# Nanobody substitutions against a DUF4242 protein

The target is a bacterial DUF4242 domain-containing protein.

Target sequence: MPKYVIEREIPGAGKLSIEELRGISQKSCSVLSEMGSQIQWIQSYVTGDKVYCVYIAPSEEMVREHAKQGGFPANRVSEVTTVIDPTTAE

Starting nanobody, numbered sequentially along its chain: EVQLVESGGGVVQPGRSLRLSCAASGFTFSSYSMHWVRQAPGKGLEWIGNIFTDGDTYYNPSLKSLVTISRDDSTNTLYLQMNSLRAEDTAIYYCARSLFWVGGPEGLLGYLDSWGKGTLVTVSS

A model of the two together, with the target as the first chain:
Amino acid sequence: MPKYVIEREIPGAGKLSIEELRGISQKSCSVLSEMGSQIQWIQSYVTGDKVYCVYIAPSEEMVREHAKQGGFPANRVSEVTTVIDPTTAE
Amino acid sequence: EVQLVESGGGVVQPGRSLRLSCAASGFTFSSYSMHWVRQAPGKGLEWIGNIFTDGDTYYNPSLKSLVTISRDDSTNTLYLQMNSLRAEDTAIYYCARSLFWVGGPEGLLGYLDSWGKGTLVTVSS
């Protein structure tokens, strides 16, 4: 099943409190619960003004539907072709 | 229960300044960023700006020179200072808390979790 990296431009994202991040996470989980098991949120990286999210889903369209229902920006959605890490150098 | 109550609206002459207030209760105000939005007659919602828990502000670029947002965590109060008001600034002004979205240049794309009933500002001669 394809993996996607979603870039979300959220000015001041790095200033969000843990309470605010909890609420955002709860909304994401609520939307995922309604959409079913074919879309899975893996992890998100919150930076100063941008959030990078990693999802597994059947299509980019499903990733963008999650964003629409949750009220999250999806400024760029990229399908992952390959994952590398230090073991790739071996 | 989250409650947000705006006040300070009314009829003002063009060129004047106005400060709106928003009294917050039912949540830990100091732990949330807060937003101002407005809706002119017959128009959609327009995001004005937000203020983070550390006091830093972000504004709609088209309004940045005209508005200032501040907060007083000791009184759970959010403020909007508007300067050099024009007829096009006539709108209902809302304060809001969003659990799901911080504002951006395209306005609010997400769901507003809590917002008040608004306060009307009318700018006319």

All structures and binding effects here are computed, not measured, and may be mistaken.

## The CDR loops and target I10, K15 and I24

Step 1. True or false: compared with the starting design, our first template, F100D/V102Q/G110D changes predicted binding very little.

Result: False; it deteriorates sharply. In the binder's CDR3, F100 rests against target I24 and V102 against target I10, while G110 grazes target G71. The variant cannot be placed reliably, plausibly because polar side chains suit these hydrophobic partners poorly.

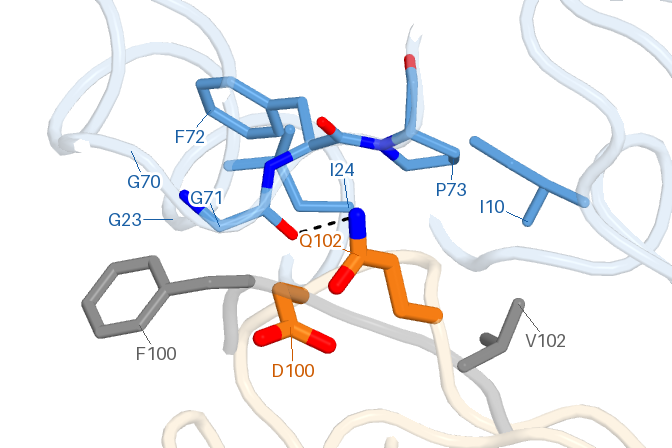
F100D/V102Q near target I10, I24 and P73, with old side chains gray, new ones orange and target residues blue. The close-ups each come from a single predicted structure, whose polar contacts are dashed; the text follows the consensus of the predictions, so the two can differ.

Step 2. Is predicted binding diminished in the S31N/F52S/D54E variant?

Result: Yes, greatly. The template's S31 makes a backbone hydrogen bond to target S17, F52 covers target G12 and K15, and D54 forms a salt bridge with that lysine. No dependable complex emerges afterward. Losing the aromatic ring is a likely cause, though the substitutions cannot be separated.

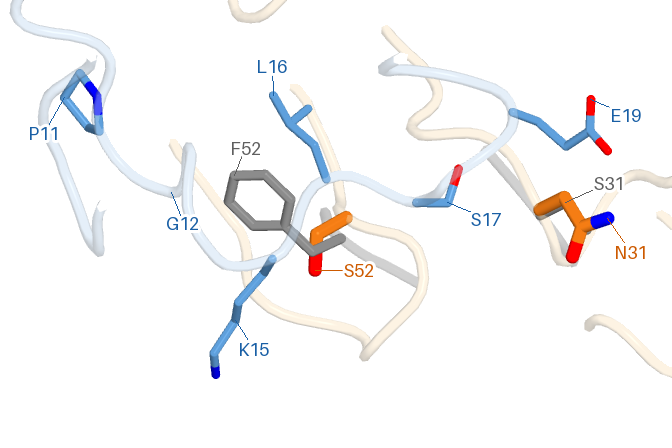
S31N/F52S beside target G12, K15, S17 and E19.

Step 3. Is modelled binding worse or better with D56E/W101K?

Result: Worse. Binder D56 pairs with the charge of target K15, and W101 skims target E9, I10 and G71. The new contacts are uncertain. Glutamate keeps the charge but may be too long, or lysine may be a poor stand-in for tryptophan.

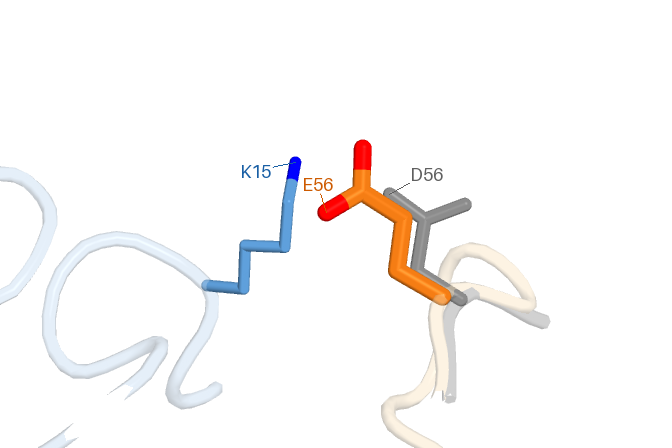
D56E next to target K15.

Step 4. How would binding shift if the binder took on F52E/D56Q/G103N?

Result: It is predicted to weaken considerably. Both the ring and an acid that meet target K15 are replaced, whereas binder G103 has no lasting contact to lose. The variant finds no clear position, suggesting that a new acid at 52 cannot compensate.

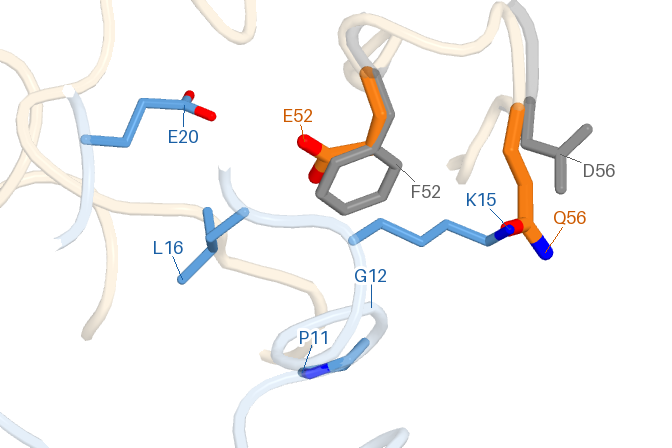
F52E/D56Q overlaid on the template's pose, near target G12, K15 and L16.

Step 5. Would Y58K/L99P/F100N be a gain or a loss for computed binding?

Result: A large loss. Binder Y58, L99 and F100 lie against target P11, G23 and I24 respectively, and the variant's placement is unresolved. As in step 1, a polar residue replaces F100, making that substitution a reasonable suspect.

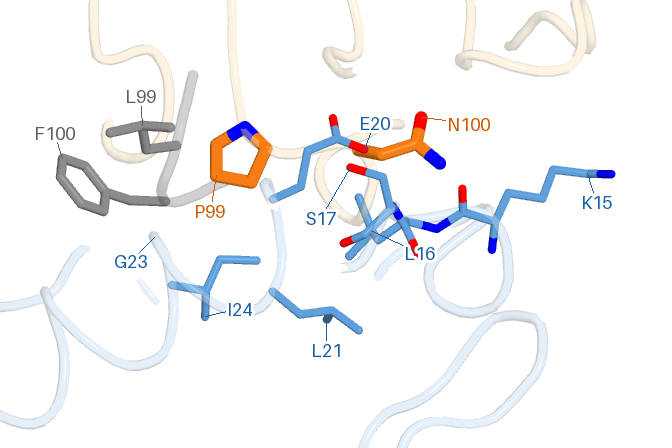
L99P/F100N superimposed on the template's pose, near target E20, G23 and I24.

## Around target E20 and P11

Step 6. True or false: compared with the template, S33Y/Y58E/V102I changes predicted binding very little.

Result: False; it falls steeply. Binder S33 hydrogen-bonds to target E20 through both backbone and side chain, while Y58 and V102 meet target P11 and I10. The variant has no trustworthy fit. A bulky tyrosine may crowd the E20 site, although the other substitutions could contribute.

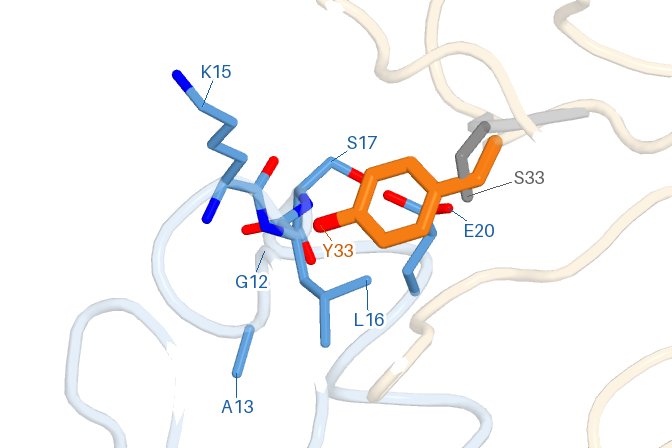
S33Y laid onto the template's pose, near target L16, S17 and E20.

Step 7. Is modelled binding diminished in the Y32K/D56Q variant?

Result: Yes, severely. The template's Y32 lies against target E19 and E20. Lysine might seem suited to these acids, yet no convincing arrangement appears. Losing the tyrosine's broad surface, the D56 salt bridge to target K15, or both could explain this.

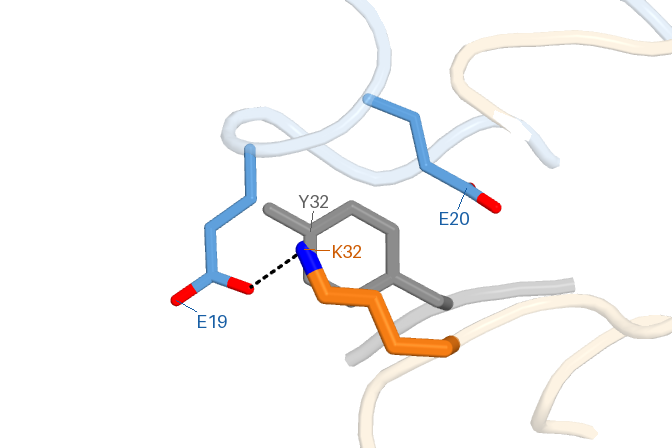
Y32K beside target E19 and E20.

Step 8. Is predicted binding worse or better with Y58Q/L112F?

Result: Better, and this variant becomes the template. Binder Q58 sits against target P11 as the tyrosine does, so a ring appears unnecessary there. Binder position 112 has no consistent target contact with either residue. The contacts leave the improvement unexplained.

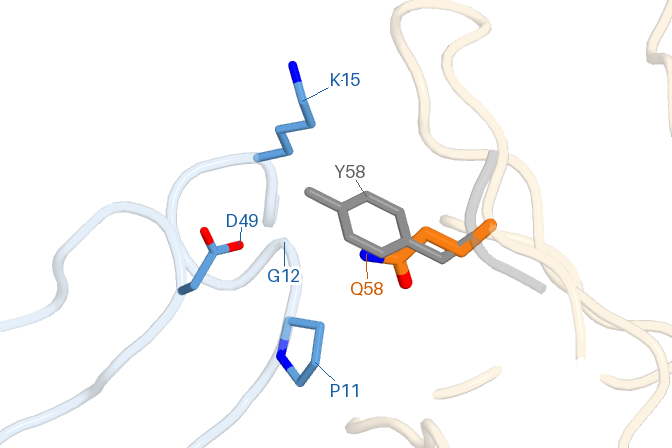
Y58Q near target P11, G12 and K15.

Step 9. How would binding shift if the binder took on F52T/L108W?

Result: It is expected to weaken greatly. Binder L108 makes no regular contact, so suspicion falls on F52T: threonine probably cannot cover target G12 and K15 as the ring does. With the variant's position uncertain, interference from the tryptophan remains possible.

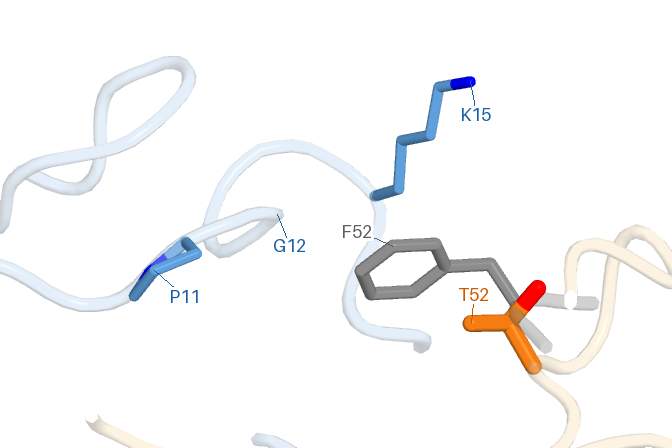
F52T beside target P11, G12 and K15.

## CDR3 and the neighboring loops

Step 10. Would W101F/Y111F be a gain or a loss for computed binding?

Result: Neither one; it is about the same, and the template stays. In this template W101 leans on target I10 and P11, and Y111 on target K27. The phenylalanines only brush those partners, suggesting that the closer contacts contribute little.

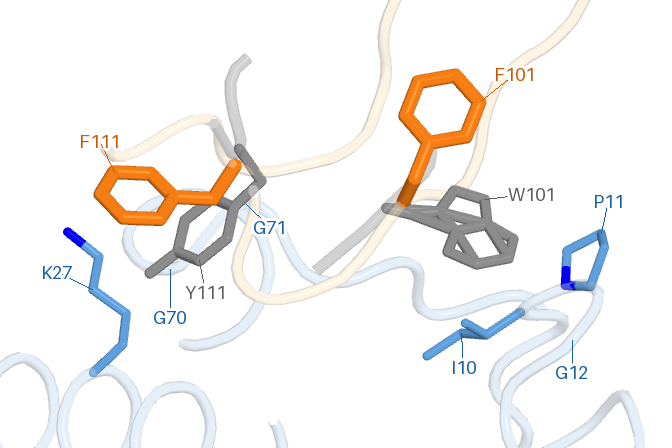
W101F/Y111F near target I10, P11 and K27.

Step 11. True or false: compared with the template, L99P/W101M/Y111F changes predicted binding very little.

Result: False; it improves, and all three substitutions carry forward. Binder position 99 trades target G23 for I24, F111 meets target I24 as well as K27, and the unchanged L109 gains target P73. M101 gives up the contacts with target I10 and P11. CDR3 may be settling more snugly on the hydrophobic surface, and L99P now looks an unlikely sole cause of the loss in step 5.

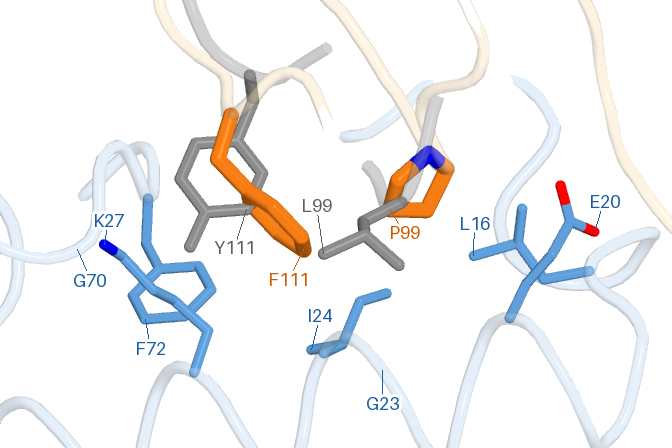
L99P/Y111F near target G23, I24 and K27.

Step 12. Is modelled binding diminished in the T53S/D54N/V102I variant?

Result: No; it is enhanced, giving a new template. Where V102 reaches only target P73, the larger I102 also reaches target I10. Binder S53 stays peripheral, and N54 loses the salt bridge to target K15. That bridge thus seems dispensable, and added hydrophobic contact may account for the gain.

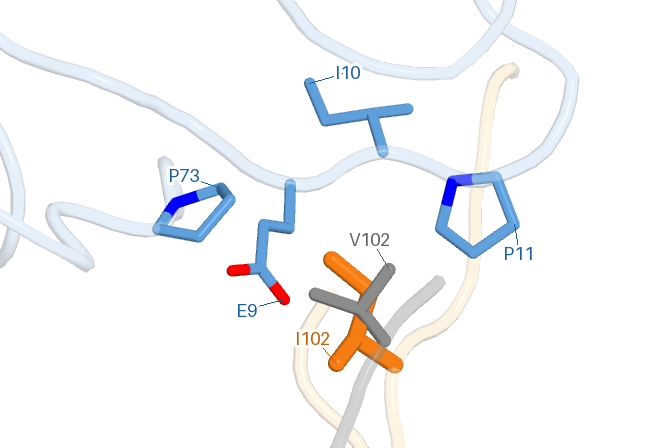
V102I beside target I10 and P73.

Step 13. Is predicted binding worse or better with F52I/F100S/I102T?

Result: Far worse. The template's F100 nestles among target I10, I24, F72 and P73, with I102 alongside, and F52 spans target G12, K15 and L16. The variant has no well-defined placement. Small polar residues probably leave the hydrophobic patch uncovered, and isoleucine may not replace a flat ring.

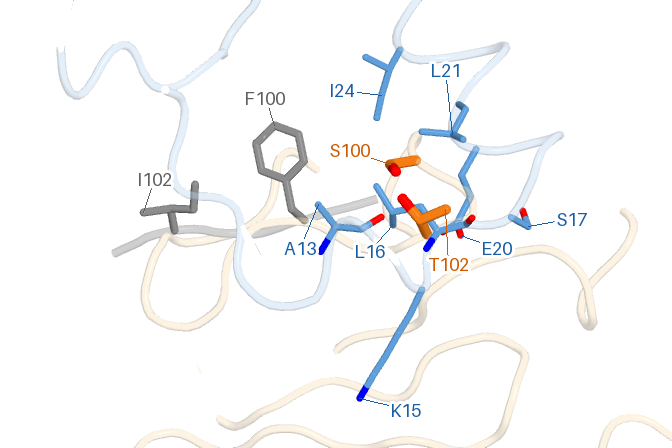
F100S/I102T overlaid on the template's pose, near target L16, E20 and I24.

Step 14. How would binding shift if the binder took on S53R/I102M?

Result: It is predicted to weaken markedly. Binder R53 presses on target S17, which serine only grazes, and G110 gains a backbone hydrogen bond with target G71. However, M102 leaves target I10 and P73 for P11. The lost packing may outweigh the new contacts, or the large arginine may fit badly.

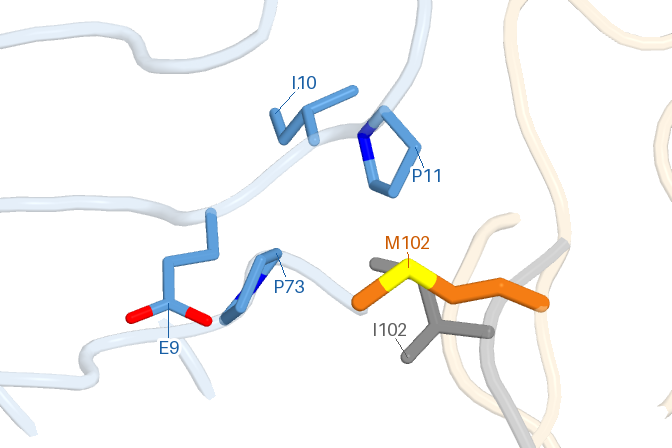
I102M near target I10, P11 and P73.

Step 15. Would G103P/D113L be a gain or a loss for computed binding?

Result: A gain, and both substitutions join the template. Neither position holds a stable target contact before or after. Elsewhere, binder L109 gains target F72, and the backbones of binder G110 and target G71 form a hydrogen bond. The effect looks indirect, perhaps through proline stiffening CDR3, though D113L may matter as much.

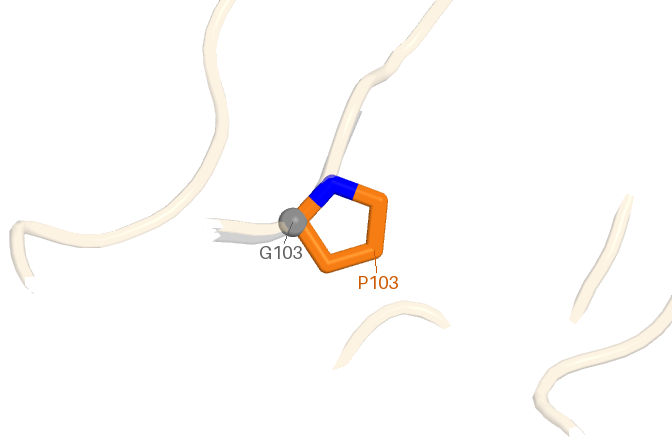
G103P, with no target residue close enough to draw.

Step 16. True or false: compared with the template, Y32K/D56N/F100G changes predicted binding very little.

Result: False; it deteriorates greatly. The binder loses its ring against target E20, its charge opposite target K15, and the side chain set among target I10, I24, F72 and P73. No reliable complex is found, and any of these losses could be responsible.

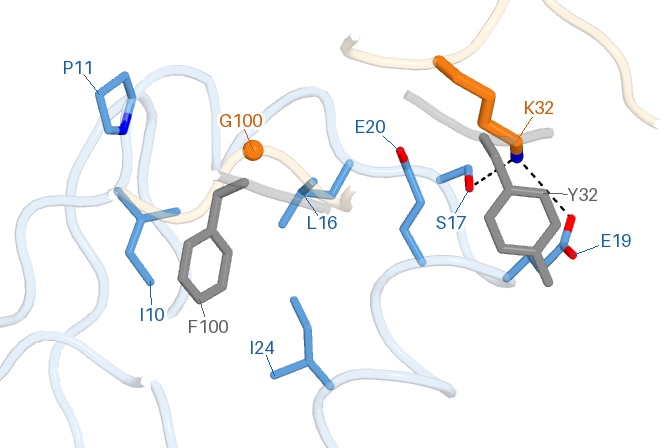
Y32K/F100G near target I10, E20 and I24.

## The whole interface

The best design comes from step 15 and is predicted to bind far better than the start. It carries T53S/D54N/Y58Q/L99P/W101M/V102I/G103P/Y111F/L112F/D113L.

Final sequence: EVQLVESGGGVVQPGRSLRLSCAASGFTFSSYSMHWVRQAPGKGLEWIGNIFSNGDTQYNPSLKSLVTISRDDSTNTLYLQMNSLRAEDTAIYYCARSPFMIPGPEGLLGFFLSWGKGTLVTVSS

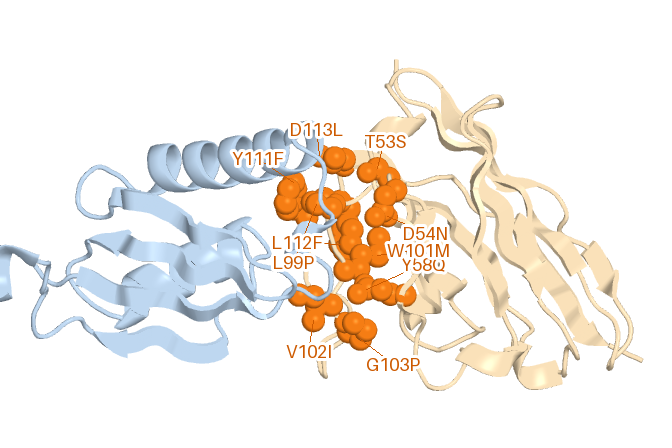
The final complex, with the target pale blue, the binder pale orange and side chains that differ from the start as orange spheres.

The predictions favor a hydrophobic CDR3 over target I10, I24, F72 and P73. Aromatic F100 sits at the center, supported by P99, branched I102, L109 and F111, while G110 bonds to the backbone of target G71. In CDR2 they favor aromatic F52 and acidic D56 against target K15, with Q58 hydrogen-bonding to the backbone of target P11. In CDR1 they favor Y32 and small, polar S33 at target E20, with S31 beside target S17.

Binder positions 54 and 101 appear able to do without their original charge and ring. The predictions disfavor variants that remove the ring at 32, 52 or 100, replace D56, add bulk at 33 or 53, or put a polar residue or methionine at 102. Because every step combines substitutions, these preferences for single positions remain inferences.